Substitutions in a nanobody directed at Ciona ABHD10

The target is the mitochondrial palmitoyl-protein thioesterase ABHD10 from Ciona, or possibly one domain of it: MNGLKYLRRPEKPSLAYIKTEGKSQPGIMFLPGFMSTMNGQKALALEQFSKKSGCSYVRFDYSGTAESTSEGYIYKIKDWVHDGIDVFNELTTGPQVLVGSSMGAFIMLHIAKRFPERVLGMVGIAPSFSFLQYMHNVQRIYNDDTASSREGFGESTRSM

The starting binder is a nanobody (VHH): EVQLVESGGGVVQPGGSLRLSCAASGSVSSNNVMAWYRQAPGKQRELVALIFSDGSSNSADSVKGRFTISRVNAKDTVYLQMNSLRPEDTALYYCYMINFRGPYFQPYWGQGTLVTVSS

Structure prediction before any mutation:
């Protein structure tokens, strides 16, 4: 894999990433949508733009997805926000424009809240059905869990 | 622990069709997402299509209109119908599943099935 690297994190899964070096400001960080990868069509188009523009660019896979998987790990969906923050903090410097696709747009907002002086702009690509379907499933899981004792994943002792 | 077994790969001429299948076995949760990814020679894996346990689905733009993902929950099996195949569709096709358990999930990968589109 050309350019594939791993961000190792204490007591967290490693994150696969690819960085394009550049000196023009601002740099660009891409946040993939649900189940998409750092090698999706949008992510690769931005890579070509960053090379032509001379700005730095980083793309990555969230923990538990694509190249960011490890045998035996049990992942948490909420950790994807932390993955985005870790990539921003560890793999970018200076001012950034964040580009978030679908679910990535949600995560982008969390990064901007934490680093308001470094995030110069945000581009949200229209949510795909994947993000909306994911949120629907998560909401269903949480609704089931608040009404029952823990027996298993989304399958409580409640009659529903 | 879930095992995924793909089948249906092969060699086909441009414009042809193939149907891939992937059977999941083991502790499959009722809330899961199944998907197909592909990896062309010298490239990294990319998402092709995904399908939720309720049957809602989506495909990557590059295959929209040509590939259709479907599933049969009683068999824990996902299918990928590939029509109007092109040489750029040549790749190893991987079945993938995310099993959700409350706030946690575990990903599983199949071993891959090779699709070659050549004249």
């Amino acid at each position: 894999m050309n350019g594939l690297k791993y961000l190792r994190r204490p007591e967290k899964p490693s994150l696969a990433y690819i960085k394009t070096e550049g000196k023009s400001q601002p740099g660009i960080m891409f946040l993939p949508g649900f189940m998409s990868t750092m090698n999706g069509q949008k992510a690769l188009a931005l890579e070509q733009f960053s090379k032509k523009s001379g700005c730095s660019y980083v793309r990555f896979d969230y923990s538990g997805t694509a190249e960011s998987t490890s045998e035996g790990y049990i992942y948490k969906i909420k950790d994807w926000v932390h993955d985005g923050i870790d990539v921003f903090n560890e793999l970018t410097t200076g001012p950034q424009v964040l580009v978030g696709s679908s679910m990535g747009a949600f995560i982008m907002l969390h990064i901007a809240k934490r680093f308001p002086e470094r995030v110069l702009g945000m581009v949200g690509i229209a949510p795909s059905f994947s993000f909306l379907q994911y949120m629907h499933n998560v909401q269903r899981i949480y609704n089931d869990d608040t009404a029952s004792s823990r027996e298993g994943f989304g399958e409580s002792t409640r009659s529903m | 622990e879930v095992q995924l077994v793909e089948s249906g790969g092969g060699v086909v001429q441009p414009g042809g069709s193939l149907r891939l299948s992937c059977a999941a076995s083991g502790s499959v949760s009722s809330n899961n997402v199944m998907a197909w990814y592909r990896q062309a020679p010298g490239k990294q894996r990319e998402l092709v299509a995904l399908i939720f346990s309720d049957g809602s689905s989506n495909s990557a733009d590059s295959v929209k209109g040509r590939f259709t993902i479907s599933r049969v929950n009683a068999k824990d099996t996902v299918y990928l119908q590939m029509n109007s195949l092109r040489p750029e569709d040549t790749a190893l096709y991987y079945c993938y599943m995310i099993n959700f358990r409350g706030p946690y999930f575990q990903p599983y990968w199949g071993q891959g099935t090779l699709v070659t589109v050549s004249s």

The site consists mostly of target loops. Target Phe34 and Met35 lie against the nanobody's framework and its binding loops, CDR1, CDR2 and CDR3. The target stretch from Ile74 to Ile77 runs alongside CDR3, while target helix residues Gln133, Asn137 and Arg140 face CDR1 and CDR2. Numbering is sequential along each chain and follows no antibody scheme.

Every structure here is computed, and every effect on binding comes from calculation rather than experiment. Each trial alters the binder and is compared with the parent sequence, the best design up to that point.

1. The substitution p.Tyr104Leu gives a large predicted loss. In the parent sequence, this CDR3 tyrosine rests against target Ile74 and Lys76, and a flat ring suits both a branched hydrocarbon and the long stem of a lysine. Leucine may fit less well, but the variant cannot be placed reliably, so its contacts are unknown.

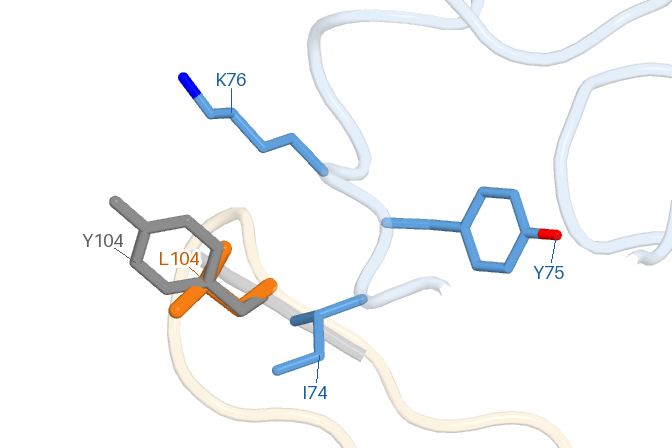
The substitution p.Tyr104Leu is laid onto the parent pose, with the old side chain gray, the new one orange, and target Ile74, Tyr75 and Lys76 blue. In every panel, a dashed line is a polar contact in that particular model; some don't hold up in repeat predictions, and the text doesn't count them.

2. With p.Ala35Ile and p.Tyr104Phe, the modelled interaction gets much weaker. Binder Ala35 only grazes target Met35, and isoleucine adds bulk there, while phenylalanine keeps the ring at 104 but drops its hydroxyl. No dependable pose emerges, and either change could be responsible.

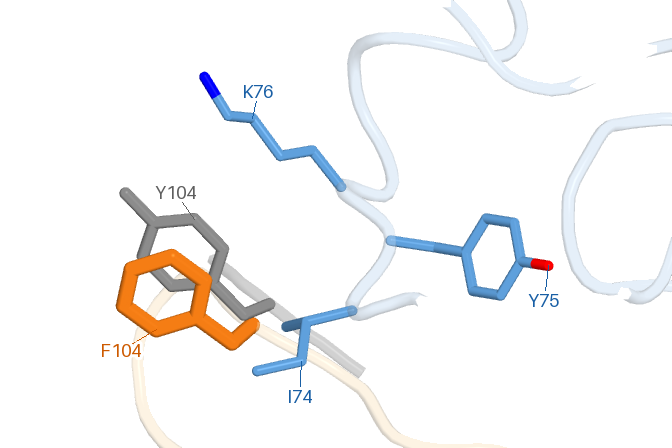
The substitution p.Tyr104Phe is overlaid on the parent pose beside target Ile74, Tyr75 and Lys76.

3. The p.Phe105Val variant is expected to be a much weaker binder. Binder Phe105 nestles among target Gly64, Tyr75, Lys76, Ile77 and Trp80, and shares a backbone hydrogen bond with that tyrosine. Valine is probably too short to fill this space, although the variant has no trustworthy pose to confirm it.

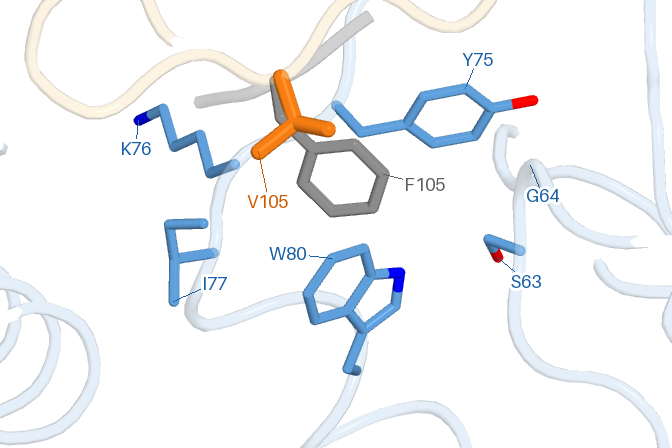
The substitution p.Phe105Val is shown with target Gly64, Tyr75, Lys76, Ile77 and Trp80.

4. Together, p.Ile98Met and p.Pro103Glu bring a predicted gain. Binder Ile98 contacts target Met35, whereas the longer, flexible methionine also reaches target Phe34 and Trp80. Binder Pro103 hardly meets the target, but glutamate lies against target Lys76 and Tyr142 and forms a salt bridge with target Lys78. Fuller packing and charge pairing may both help, and their effects cannot be separated. Both substitutions enter the parent sequence.

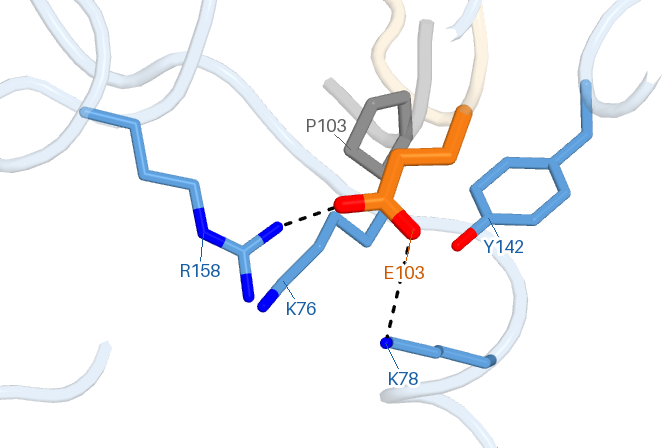
The substitution p.Pro103Glu appears with target Lys76, Lys78, Tyr142 and Arg158.

5. Combining p.Phe52Thr with p.Phe105Val produces a large predicted loss. In CDR2, threonine gives up the ring's contacts with target Phe34 and Tyr134. Binder Val105 keeps its backbone hydrogen bond and packing with target Tyr75 but loses the rest of the pocket. The binder shifts, and new contacts elsewhere do not compensate. Given trial 3, valine alone could account for the result.

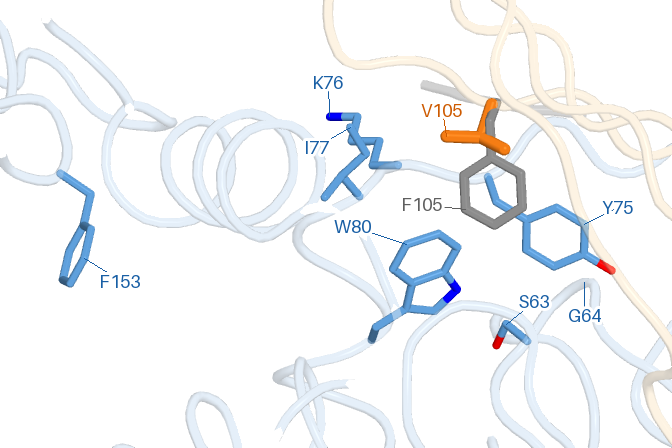
The substitution p.Phe105Val is drawn among target Gly64, Tyr75, Ile77, Trp80 and Phe153.

6. With p.Tyr96Asn, the modelled interaction gets stronger. Binder Tyr96 presses on target Met35 and hydrogen-bonds to the backbone of target Gly64, while asparagine merely brushes that methionine. Binder Met98 also trades target Phe34 and Trp80 for target Thr65. The contacts do not explain the gain, though a smaller residue may relieve crowding. Asn96 joins the parent sequence.

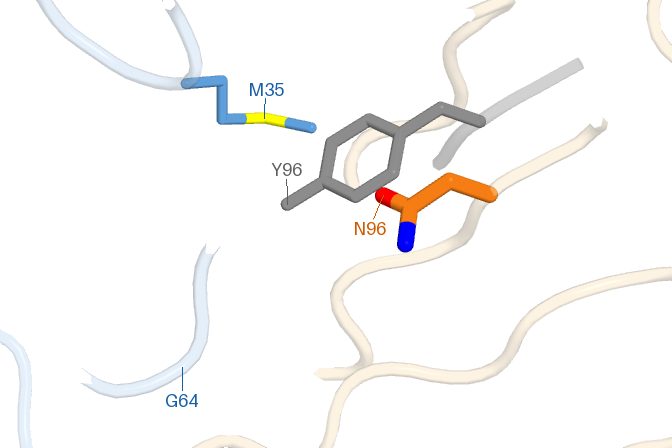
The substitution p.Tyr96Asn is shown beside target Met35 and Gly64.

7. The pair p.Ser56Arg and p.Pro107Val leaves predicted binding about the same. Binder position 56 loses a hydrogen bond to target Asn137 and brings a positive charge near target Arg140. Binder Val107 keeps proline's contacts with target Gly64 and Tyr75 and adds target Thr69. The pose moves and binder Glu103 loses its salt bridge, so favorable and unfavorable changes may cancel.

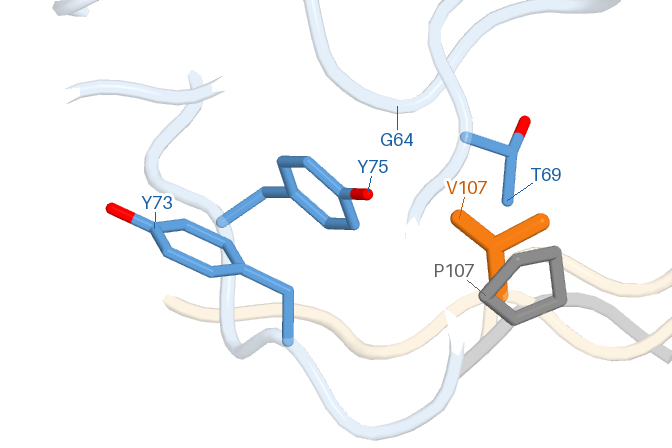
The substitution p.Pro107Val appears with target Gly64, Thr69, Tyr73 and Tyr75.

8. A design carrying p.Arg101Asn and p.Phe105Tyr is expected to be a far weaker binder. Binder Arg101 has no stable partner, so suspicion falls on position 105, where the pocket around target Ile77 and Trp80 may not accept a polar hydroxyl. This is tentative, since the changes come together and the variant's placement is uncertain.

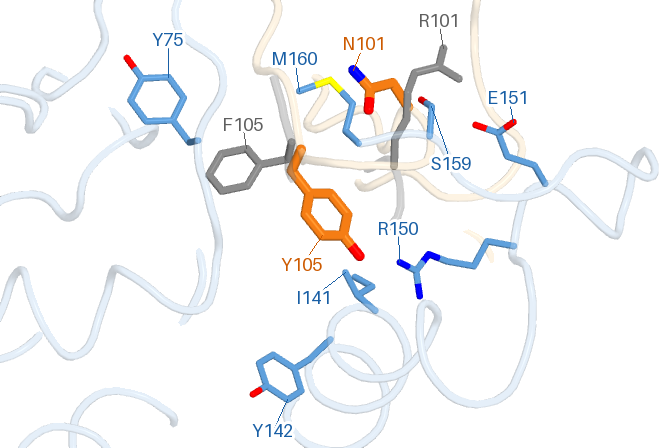
The substitutions p.Phe105Tyr and p.Arg101Asn are laid onto the parent pose, with target Tyr75, Ile141, Tyr142 and Arg150.

9. Introducing p.Gly102Trp causes a predicted loss. The binder's glycine skims target Ile141, and tryptophan, despite its size, only skims target Tyr142 and Asp145. Next door, binder Glu103 loses its salt bridge with target Lys78. Glycine may permit a loop shape that a bulky residue disturbs.

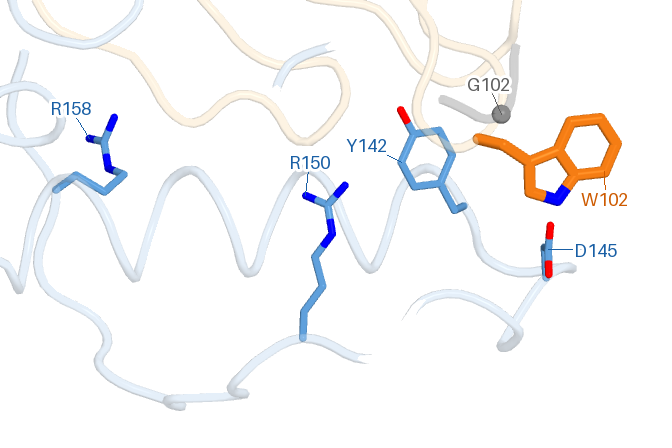
The substitution p.Gly102Trp is drawn with target Tyr142, Asp145, Arg150 and Arg158.

10. After p.Ser53Gly, the modelled interaction is essentially unchanged. A glancing contact with target Arg140 gives way to one with target Tyr142, and the shifted pose brings binder Phe52 against target Phe131. The serine side chain seems to contribute little.

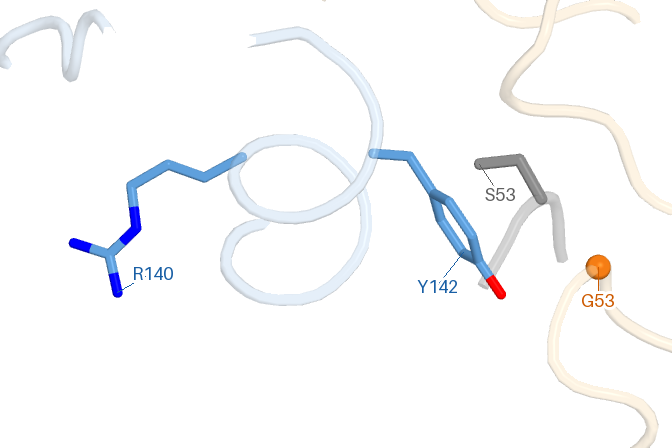
The substitution p.Ser53Gly is shown with target Arg140 and Tyr142.

11. The substitution p.Ser57Asn makes no appreciable difference to predicted binding. Neither residue at this CDR2 position holds a lasting contact with the target, which probably explains the tolerance.

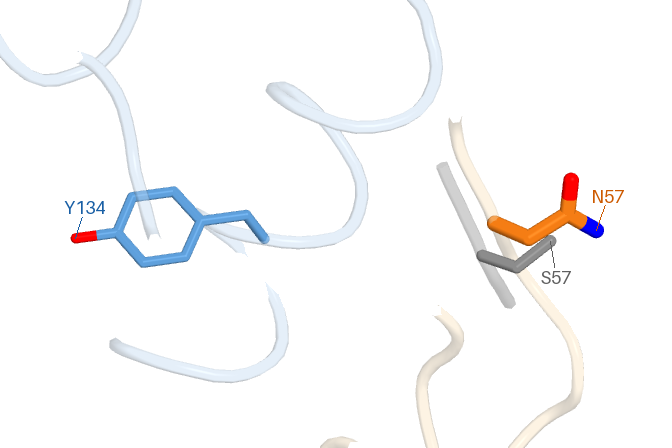
The substitution p.Ser57Asn appears with target Tyr134.

12. With p.Asn96Tyr and p.Gln106Phe, the modelled interaction gets weaker. The restored tyrosine again meets target Met35, but binder Phe106 loses glutamine's contact with target Ile74. The pose shifts, adding packing around target Phe34 and Met35 while breaking the salt bridge to target Lys78. The result agrees with trial 6, although position 106 may share the blame.

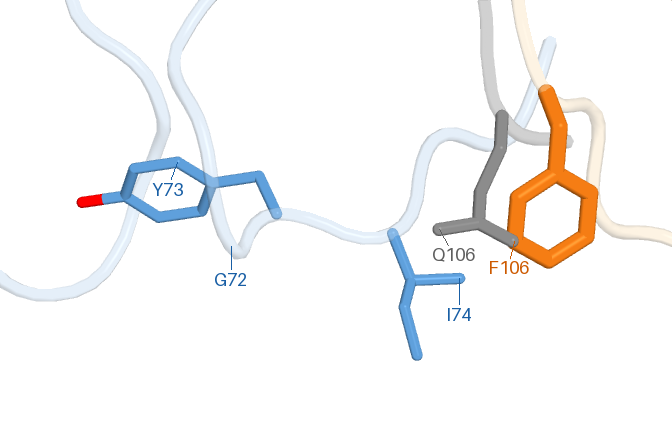
The substitution p.Gln106Phe is drawn with target Gly72, Tyr73 and Ile74.

13. Making p.Val28Ile and p.Ser57Thr yields neither a predicted gain nor a loss. Each adds a carbon at a binder position that does not consistently reach the target before or after. The pose moves, but the added bulk finds no partner.

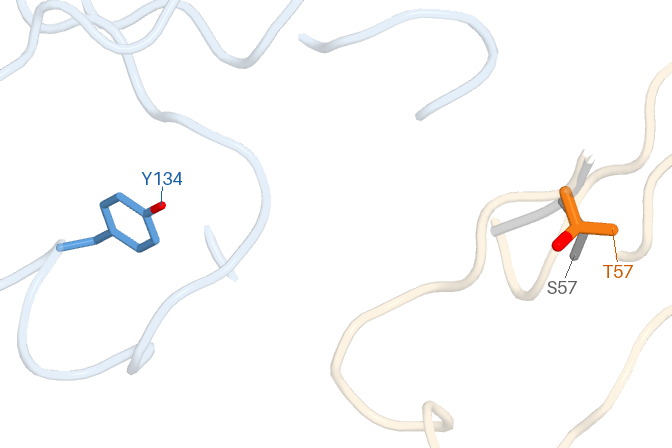
The substitution p.Ser57Thr is shown with target Tyr134.

14. The variant with p.Ser30Tyr and p.Ser53Tyr is expected to bind about as well as the parent sequence. As the binder shifts, its position 30 exchanges a faint contact with target Arg150 for packing against target Ser148, and its Tyr53 only grazes target Tyr142. Extra aromatic surface at this edge appears to offer little.

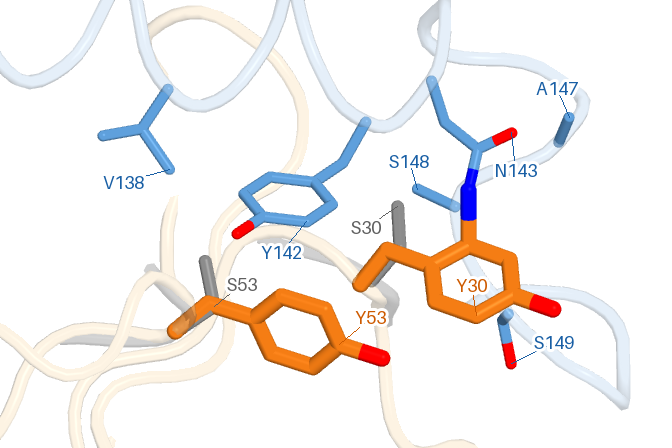
The substitutions p.Ser30Tyr and p.Ser53Tyr appear with target Tyr142, Ala147 and Ser148, the old binder laid onto the new pose.

15. With p.Phe52Met and p.Asp54Ser, predicted binding holds level. Binder Phe52 lies against target Phe34, Tyr134 and Asn137, and binder Asp54 lightly touches target Gln133 and Asn137. Neither replacement keeps a steady contact in the shifted pose, which suggests that even a well-packed ring can be dispensable.

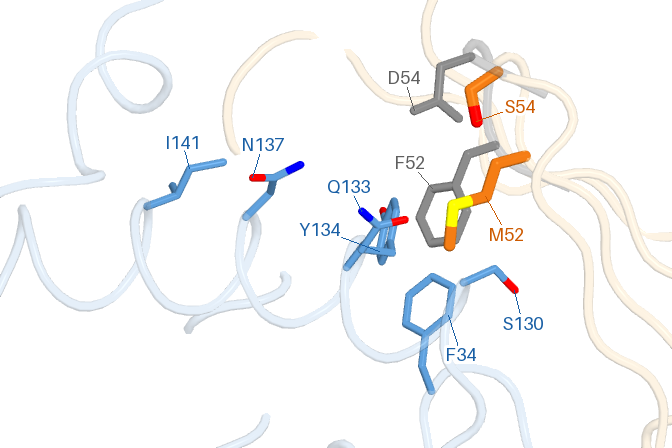
The substitutions p.Phe52Met and p.Asp54Ser are drawn with target Phe34, Gln133, Tyr134 and Asn137.

16. Pairing p.Arg101Asn with p.Tyr104Leu leads to a large predicted loss. Binder position 101 has no steady partner either way, and binder Leu104 still meets target Ile74 and Lys76 in an altered pose. The contacts alone do not explain the loss. Alongside trial 1, it suggests that leucine can touch the same residues without replacing what tyrosine provides.

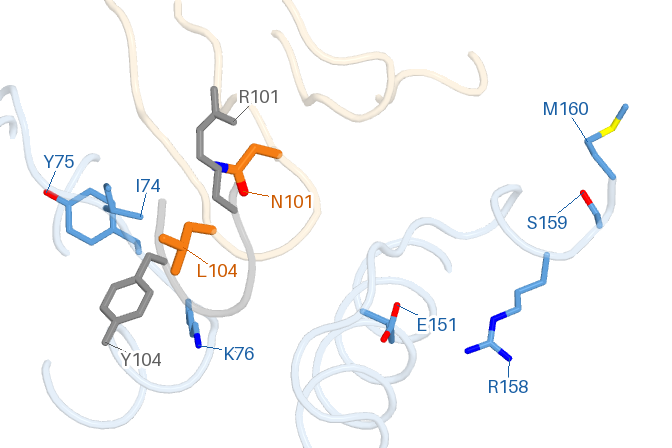
The substitutions p.Tyr104Leu and p.Arg101Asn are shown with target Ile74, Lys76, Glu151 and Arg158.

17. Under p.Asn31Lys and p.Asn58Leu, the modelled interaction stays much as it was. Binder position 31 remains on the fringe near target Ile141, and binder Leu58 touches target Tyr134 more lightly than asparagine does. Binder Met98 regains target Trp80, without evident net benefit.

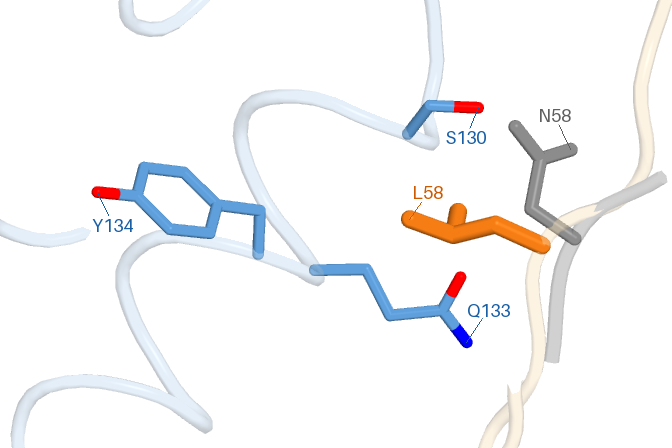
The substitution p.Asn58Leu appears with target Ser130, Gln133 and Tyr134.

The best design overall carries p.Tyr96Asn, p.Ile98Met and p.Pro103Glu: EVQLVESGGGVVQPGGSLRLSCAASGSVSSNNVMAWYRQAPGKQRELVALIFSDGSSNSADSVKGRFTISRVNAKDTVYLQMNSLRPEDTALYYCNMMNFRGEYFQPYWGQGTLVTVSS

It is expected to be a much stronger binder than the starting nanobody, and its interface is predicted with moderate confidence.

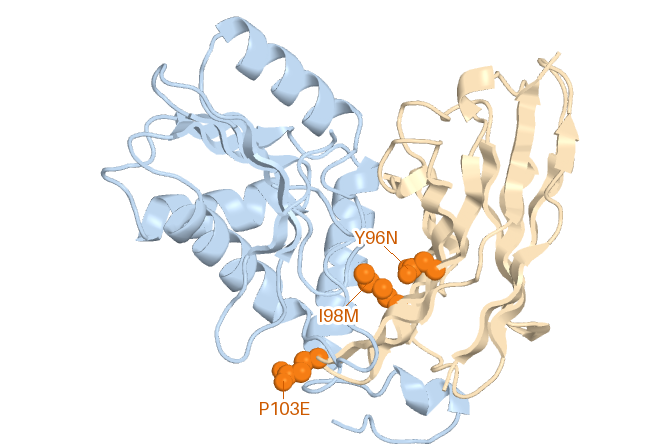
The whole final complex shows the target in pale blue, the binder in pale orange, and the side chains from p.Tyr96Asn, p.Ile98Met and p.Pro103Glu as orange spheres.

Against this target, the predictions favor an interface carried by CDR3. Binder Phe105 fills the pocket lined by target Tyr75, Ile77 and Trp80, and binder Tyr104 covers target Ile74 and Lys76. Around these rings, they favor the small polar Asn96 over tyrosine near target Met35. They also favor a flexible hydrophobic Met98 on that same methionine together with an acidic Glu103 facing target Lys78, two changes tested only as a pair.

The predictions argue against replacing either ring: leucine at 104 and valine at 105 are costly alone, and even conservative aromatic swaps fare badly in the combinations tried. They also favor keeping binder Gly102 over tryptophan and, less certainly, Gln106 over phenylalanine. CDR1 and CDR2 tolerate many substitutions without a predicted gain. The framework contacts, including binder Tyr37 with target Met35 and binder Arg45 with target Glu67, remain untested.